# Shaping a minibinder against carbon monoxide dehydrogenase

A tyrosine, with its flat aromatic ring and polar hydroxyl tip, sits on a helix of our target, a protein from Mycobacteriaceae identified as carbon monoxide dehydrogenase. The sequence used here may be only one domain of it.

Target sequence: MPTVEHSAEFSVPADVCFAYIDSADNVPKFVFGAKAFDYLVPTAPRLGAKFLLRMQLGPIKFTLNGHVSEYADGQIIALSLDDGLITGTVVWGVTPVDAERCSTSAEIRYQVGGGLAGRALSKVIDSILEPGIKYTESKLREQVTAHYRALATD

The binder was a helical miniprotein of 93 residues.

Starting sequence: NELVDEGLEEFAENFGFDPEEFDDFFDDFFEEHFEDLNEEEREAIRDIKEFFLGFLEEESEDLRNDPFYRELFIEIFRNLIEEFIELYKERRR

Predicted starting complex, target first:
């Protein structure tokens, strides 16, 4: 099962960074290929919450469905991709470095559907994921840093 | 691979991610550097080309305006072409 891991330090407090990642409306702003992230029942508790994630990777459009499999507010949100073209897990973690800095981590473990189409698509996905997570880090850094600066001004 | 890197740099600098220019560049690149392609190889090349044409058509605004997105496109292109080169070489050992 392919695995992609990435970590980075940001100059924002951990709780600010985690809250940004944990907001469904923000997901399309920084996650490569994400077009919409919607919880099926927005008022449900986060752990176990089911979601739909609409993806587009160039010409390839698909929807992933899953649920939040692990959740610790301010620390970890893990997503299980339960059915569809891609299955697996995405784990986002945020750890304080100090009061104004945090360390972020992302781990993606995935499997692409079987058959001939799955084999060809798997090679494309393998080629996309590492560059895609680097892009995601860059966008997240930009977005969350600007967000924190706006809060600090108030 | 030197040839892939040089082709990618030339494409990135000269063509502004225009789909029609990419179509011509891609065909010229493969005609220039690969001989005696079988049907499976031709199909793989076609699939790679169609993927990137779709990328250019659906994501053209981001490619024009976001240098991180351009870098991502180039990296993905390099990865797929290098995989094709490995396939091509493997069959000619």
């Amino acid at each position: 099962m392919p695995t992609v891991e990435h970590s980075a330090e940001f100059s924002v407090p951990a709780d600010v960074c985690f809250a940004y990642i944990d907001s469904a409306d923000n997901v399309p702003k920084f996650v490569f290929g994400a077009k919409a992230f919607d919880y099926l029942v927005p008022t449900a508790p986060r752990l176990g919450a089911k979601f739909l994630l609409r993806m587009q990777l160039g010409p390839i459009k698909f929807t992933l469905n899953g649920h939040v499999s692990e959740y610790a507010d301010g620390q970890i949100i893990a997503l299980s991709l339960d059915d569809g073209l891609i299955t697996g897990t995405v784990v986002w973690g945020v750890t304080p470095v100090d009061a104004e800095r945090c360390s972020t981590s992302a781990e993606i473990r995935y499997q692409v559907g079987g058959g001939l189409a799955g084999r060809a698509l798997s090679k494309v996905i393998d080629s996309i994921l590492e560059p895609g997570i680097k892009y995601t880090e860059s966008k997240l850094r930009e977005q969350v840093t600007a967000h924190y600066r706006a809060l600090a001004t108030d | 691979n030197e040839l892939v890197d040089e082709g990618l740099e030339e494409f990135a600098e000269n063509f502004g991610f225009d789909p029609e220019e990419f179509d011509d560049f891609f065909d010229d690149f493969f005609e220039e550097h690969f001989e005696d392609l079988n049907e499976e190889e031709r199909e793989a090349i076609r699939d790679i080309k169609e993927f990137f044409l779709g990328f250019l058509e659906e994501e053209s605004e981001d490619l024009r305006n976001d240098p991180f997105y351009r870098e991502l496109f180039i990296e993905i292109f390099r990865n797929l072409i290098e995989e094709f080169i490995e396939l091509y070489k493997e069959r000619r050992r």

Nothing was measured in a lab: every structure and every outcome came from computation. Each variant was made from the best design so far and compared with it.

## 1. Threonine at position 79

The first variant put threonine in place of Asn79, in the binder's fourth helix, and predicted binding was weaker. Neither the starting design nor the variant could be placed on the target with confidence, so there were no reliable contacts to compare. Threonine's branched side chain is generally a modest fit for helices, but whether that mattered here is unknown. Asn79 stayed.

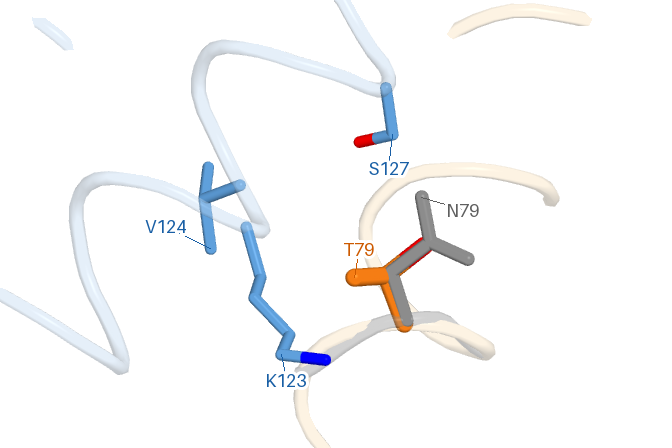
Threonine in place of Asn79 near the target's Lys123, Val124 and Ser127, with the old binder laid onto the new pose, the old side chain gray, the new one orange and target residues blue. These views use one predicted model apiece and draw its polar contacts as dashes; the description keeps to bonds found in a majority of the models.

## 2. Serine at position 54

With serine in place of Gly54, in the third helix, the model again predicted weaker binding. The edit added a small polar side chain where there had been none. The binder's position on the target remained uncertain, leaving the loss unexplained, and glycine was retained.

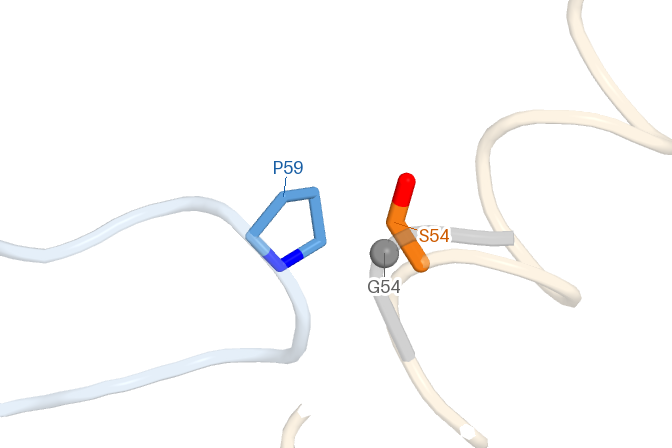
Serine in place of binder Gly54, shown with the target's Pro59.

## 3. Phenylalanine at position 75

Phenylalanine in place of Glu75, in the fourth helix, weakened predicted binding. A negative charge had been traded for a hydrophobic ring, which generally needs a nonpolar surface to rest against. No dependable binding arrangement emerged to show what this ring faced, and the edit was dropped.

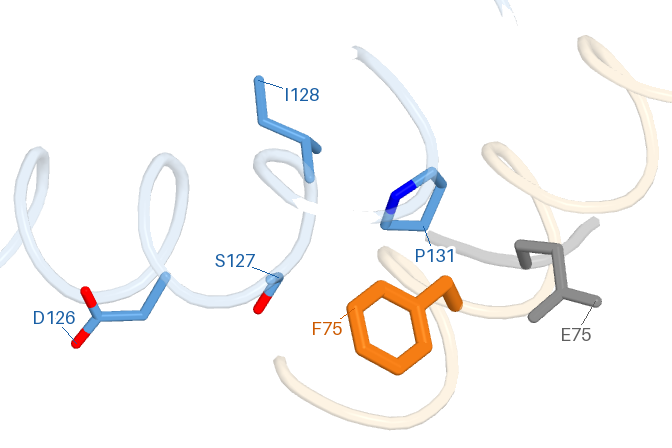
Phenylalanine in place of binder Glu75, with the target's Asp126, Ser127, Ile128 and Pro131.

## 4. Methionine at position 69

Next came methionine in place of Tyr69, also in the fourth helix, and binding was predicted to be weaker. A flexible side chain had replaced a rigid ring, but with the docking uncertain both before and after, no contact could account for the result. The starting design remained the best design so far.

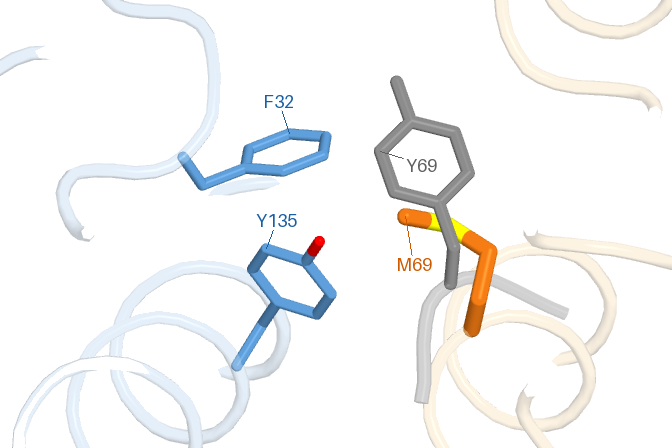
Methionine in place of binder Tyr69, with the target's Phe32 and Tyr135.

## 5. Aspartate at position 68

Aspartate in place of Phe68, near the start of the fourth helix, gave stronger predicted binding. For the first time, the binder settled into a well-defined position. Asp68 lay against the target's Tyr135 and formed a hydrogen bond with its Ser138.

This stretch of target helix is fairly polar and also carries Lys139. A short carboxylate probably suited it better than a phenyl ring, which offers no conventional hydrogen bond. The edit was carried forward.

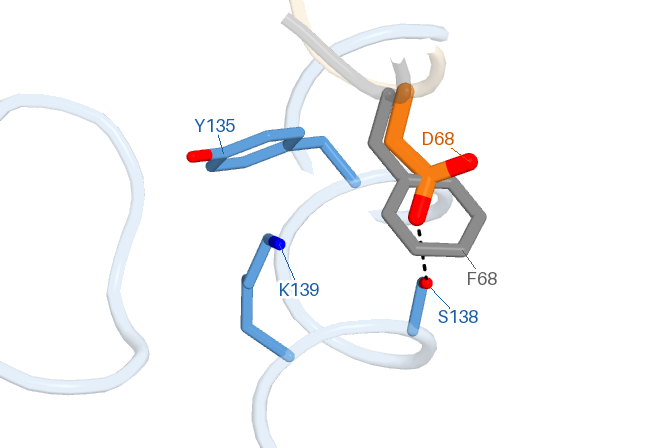
Aspartate in place of binder Phe68, with the target's Tyr135, Ser138 and Lys139.

## 6. Edits at positions 59, 68 and 75

This variant combined phenylalanine in place of Glu59, leucine in place of Asp68 and tryptophan in place of Glu75. Predicted binding was far weaker, and the binder no longer had a clear place on the target.

Beforehand, binder Glu59 had only grazed the target's Lys35 and Gln56. Asp68 had engaged Tyr135 and Ser138, while Glu75 had rested on Pro131 and made a salt bridge with Lys134. Hydrophobic replacements could not reproduce those polar bonds, a plausible cause of the loss, although no single edit can be blamed. All were discarded.

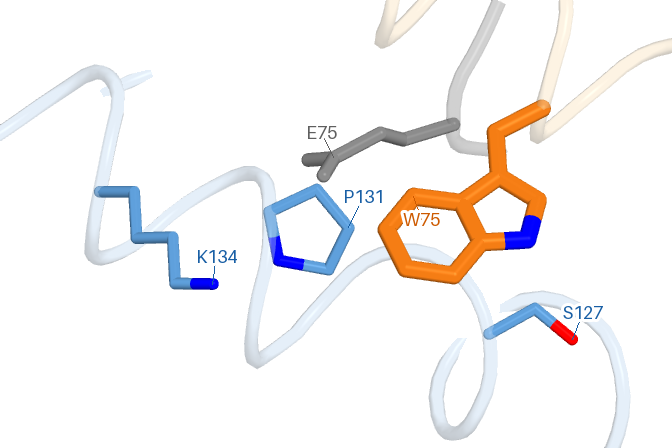
Tryptophan in place of binder Glu75, with the target's Ser127, Pro131 and Lys134.

## 7. Leucine at position 59

Leucine in place of Glu59, in the third helix, left predicted binding about the same. The glutamate's light touch on the target's Lys35 and Gln56 disappeared, and leucine found no lasting partner.

Elsewhere, binder Phe55 gained packing against target Leu57, and binder Ile76 against target Phe32, while binder Asp66 lost a hydrogen bond to target Tyr135. These shifts may have offset one another, and Glu59 seemed to contribute little at this stage. The edit was not adopted.

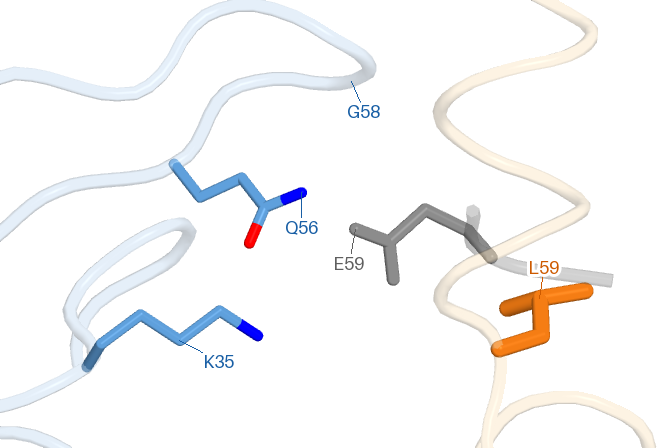
Leucine in place of binder Glu59, with the target's Lys35, Gln56 and Gly58.

## 8. Edits at positions 31, 51 and 83

Arginine in place of Glu31, tyrosine in place of Phe51 and lysine in place of Glu83 together made predicted binding stronger. Position 31, in the second helix, made no steady contact with the target in either form.

In the third helix, Phe51 had packed against the target's Pro59, Ile60 and Val124; Tyr51 met Leu57, Pro59 and Val124, keeping a ring on this hydrophobic patch. In the fourth helix, Glu83 had only brushed target Lys123 and Ser127, whereas Lys83 donated a hydrogen bond to the backbone of Lys123 and formed a salt bridge with Asp126. Reversing the charge plausibly suited that acidic neighbor.

New salt bridges also joined binder Asp47 to target Lys123 and binder Glu58 to target Lys61. Against this, Glu58 lost a hydrogen bond to target Gln56, binder Phe55 left target Phe32, and binder Asp68 came close to the like-charged target Glu142. The credit could not be divided among the edits, and all three were kept.

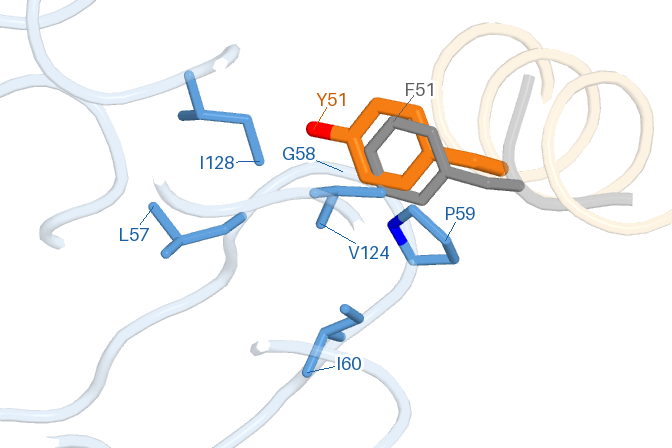
Tyrosine in place of binder Phe51, with the target's Leu57, Gly58, Pro59, Ile60, Val124 and Ile128.

## 9. Alanine at position 72

Binding was predicted to be stronger with alanine in place of Leu72, in the fourth helix. Leucine had touched the target's Phe32, Pro131 and Tyr135, and alanine kept only the aromatic partners. However, binder Asp68 now packed against target Lys139, and binder Ile76 against Phe32.

The smaller side chain may have let the helix seat more comfortably, so that its neighbors reached the surface. Alanine also favors helices. This became the best design so far.

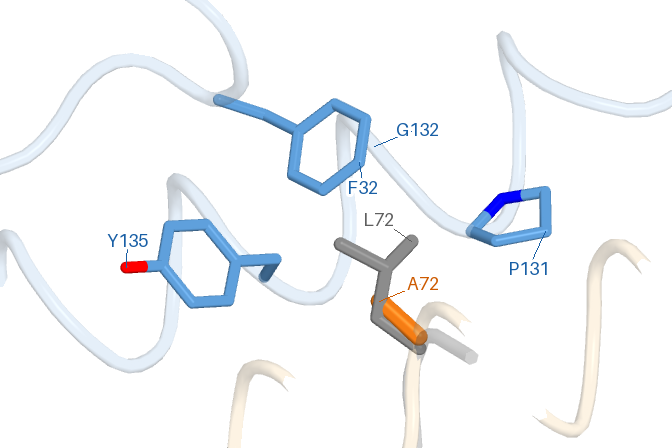
Alanine in place of binder Leu72, with the target's Phe32, Pro131, Gly132 and Tyr135.

## 10. Aspartate at position 75

Aspartate in place of Glu75 made no appreciable difference to predicted binding. Both acids rested on the target's Pro131, and aspartate added a salt bridge to Lys134 that glutamate lacked in this design. An exposed salt bridge competes with water, which may be why it brought no clear gain. Glu75 was left in place.

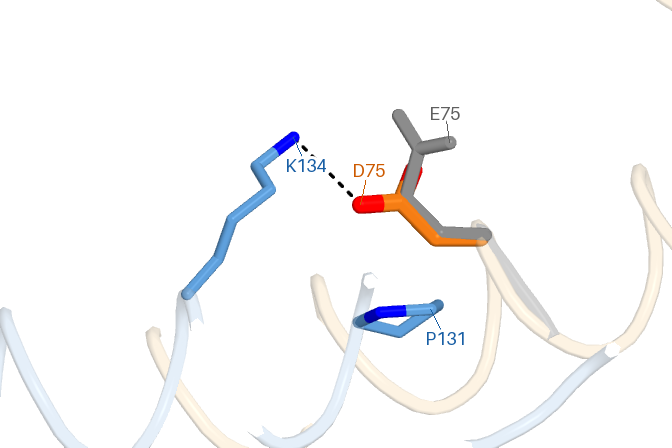
Aspartate in place of binder Glu75, with the target's Pro131 and Lys134.

## 11. Edits at positions 66, 72 and 75

Isoleucine in place of Asp66, serine in place of Ala72 and leucine in place of Glu75 produced much weaker predicted binding. The model could no longer dock the binder reliably.

Asp66, in the loop before the fourth helix, had made a hydrogen bond to the target's Tyr135 and a salt bridge to Lys139, and isoleucine could make neither. Serine brought a hydroxyl to where alanine had packed against target Phe32 and Tyr135. Leucine removed the acid lying on target Pro131. Any of these could have contributed, and none was kept.

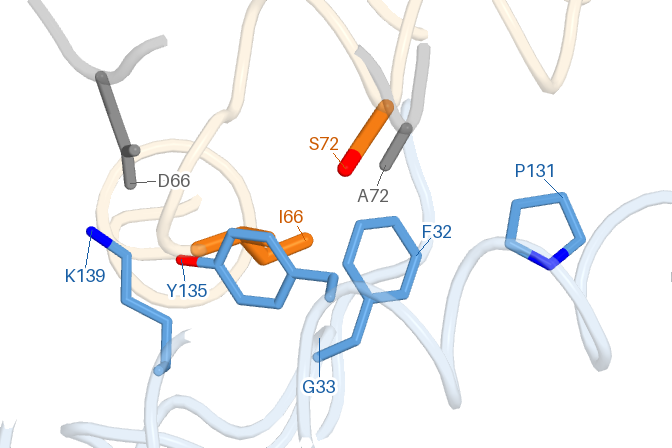
Isoleucine in place of binder Asp66 and serine in place of Ala72, with the variant laid onto the earlier design's pose beside the target's Phe32, Gly33, Pro131, Tyr135 and Lys139.

## 12. Methionine at position 69

Methionine in place of Tyr69 was tried again, and this time predicted binding strengthened. Both side chains packed against the target's Phe32 and Tyr135, so the contacts alone did not explain the gain.

Flexible methionine often fits well against aromatic rings. That advantage may have required an already seated helix, which was not evident when the same edit weakened predicted binding in variant 4. Met69 was carried forward.

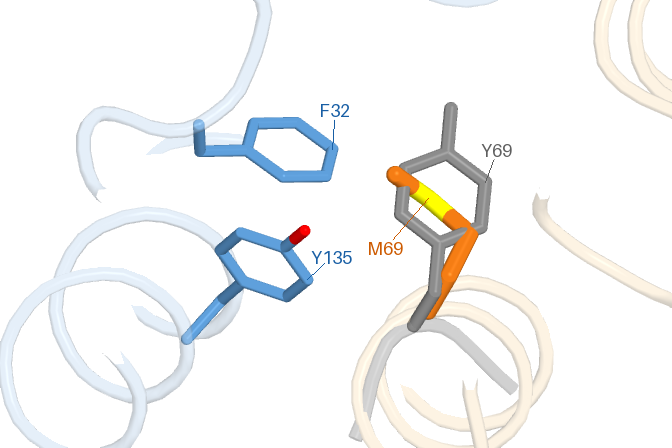
Methionine in place of binder Tyr69, with the target's Phe32 and Tyr135.

## 13. Tyrosine at position 83

Putting tyrosine in place of Lys83 led to weaker predicted binding. By now the lysine only skimmed the target's Lys123, Asp126 and Ser127, while tyrosine packed against Lys123. Binder Glu58 gained contact with target Gly58, but binder Glu59 lost a salt bridge to target Lys35.

That lost bridge, or the removal of a positive charge near Asp126, may have outweighed the added packing. Lys83 stayed.

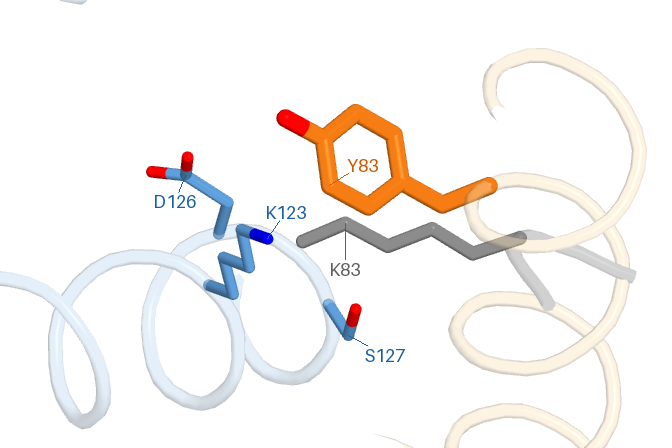
Tyrosine in place of binder Lys83, with the target's Lys123, Asp126 and Ser127.

## 14. Aspartate at position 75

Aspartate in place of Glu75, now tested alongside Met69, yielded stronger predicted binding. Both acids lay on the target's Pro131 and paired with Lys134, so no new partner explained the result.

A shorter side chain may make the same bridge while giving up less freedom of motion. Since the edit was neutral in variant 10, any such benefit appeared to depend on its surroundings. Asp75 was adopted.

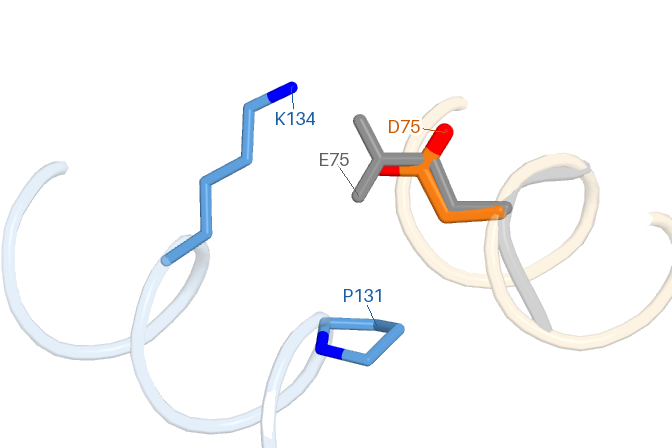
Aspartate in place of binder Glu75, with the target's Pro131 and Lys134.

## 15. Asparagine at position 59

With asparagine in place of Glu59, predicted binding weakened. In this design the glutamate formed a salt bridge with the target's Lys35 and packed against Gln56 and Gly58. Shorter, neutral asparagine scarcely reached Lys35.

Nearby contacts shifted too. Binder Tyr51 lost a hydrogen bond to the backbone of target Leu57 and its packing on Ile60, moving onto Gly58 and Ile128. Binder Glu58 left target Pro59, and binder Phe55 returned to target Phe32. Glu59 probably mattered more once it was bridged to Lys35, which would explain why leucine had been tolerated earlier. Glutamate was retained.

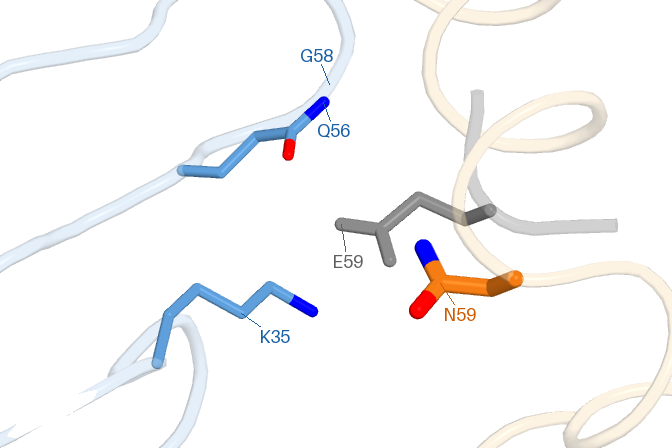
Asparagine in place of binder Glu59, with the target's Lys35, Gln56 and Gly58.

## What this target wants from a binder

The best design overall was variant 14, which carried Arg31, Tyr51, Asp68, Met69, Ala72, Asp75 and Lys83. Its interface was modelled with confidence, and its predicted binding was far stronger than that of the starting design.

Final sequence: NELVDEGLEEFAENFGFDPEEFDDFFDDFFREHFEDLNEEEREAIRDIKEYFLGFLEEESEDLRNDPDMREAFIDIFRNLIEKFIELYKERRR

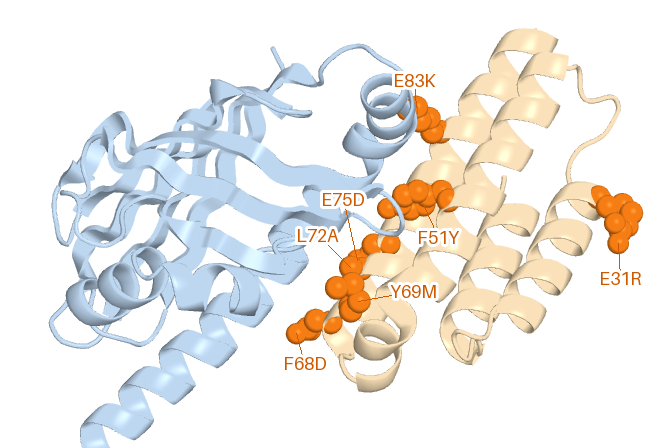
The whole final complex, with the target pale blue, the binder pale orange and the side chains that differ from the start as orange spheres.

The predictions favored a hydrophobic center built from the binder's third and fourth helices. Flexible Met69, small Ala72 and Ile76 gathered around the target's Phe32, with Met69 also touching Tyr135. Binder Tyr51 covered the target's Leu57, Pro59, Ile60 and Val124 and bonded to the Leu57 backbone, while binder Leu80 lay on Val124 and Ser127. Of these binder positions, only 69 and 72 were edited alone.

Around that center, the predictions favored acids facing the target's lysines. Binder Asp66 and Asp68 paired with Lys139 and made hydrogen bonds to Tyr135 and Ser138, respectively. Glu71 and Asp75 paired with Lys134, Glu59 and Asp62 with Lys35, Glu58 with Lys61, and Asp47 with Lys123. Binder Asn79 and Lys83 supplied hydrogen bonds to the target's backbone at Ser127 and Lys123.

The predictions argued against hydrophobic replacements for the acids at binder positions 66, 68 and 75, although some of that evidence came from combined edits. They also disfavored leucine's bulk at 72, tyrosine at 83 and a short neutral side chain at 59 once its salt bridge had formed. These preferences depended on context, since methionine at 69 and aspartate at 75 improved predicted binding only after other edits were in place.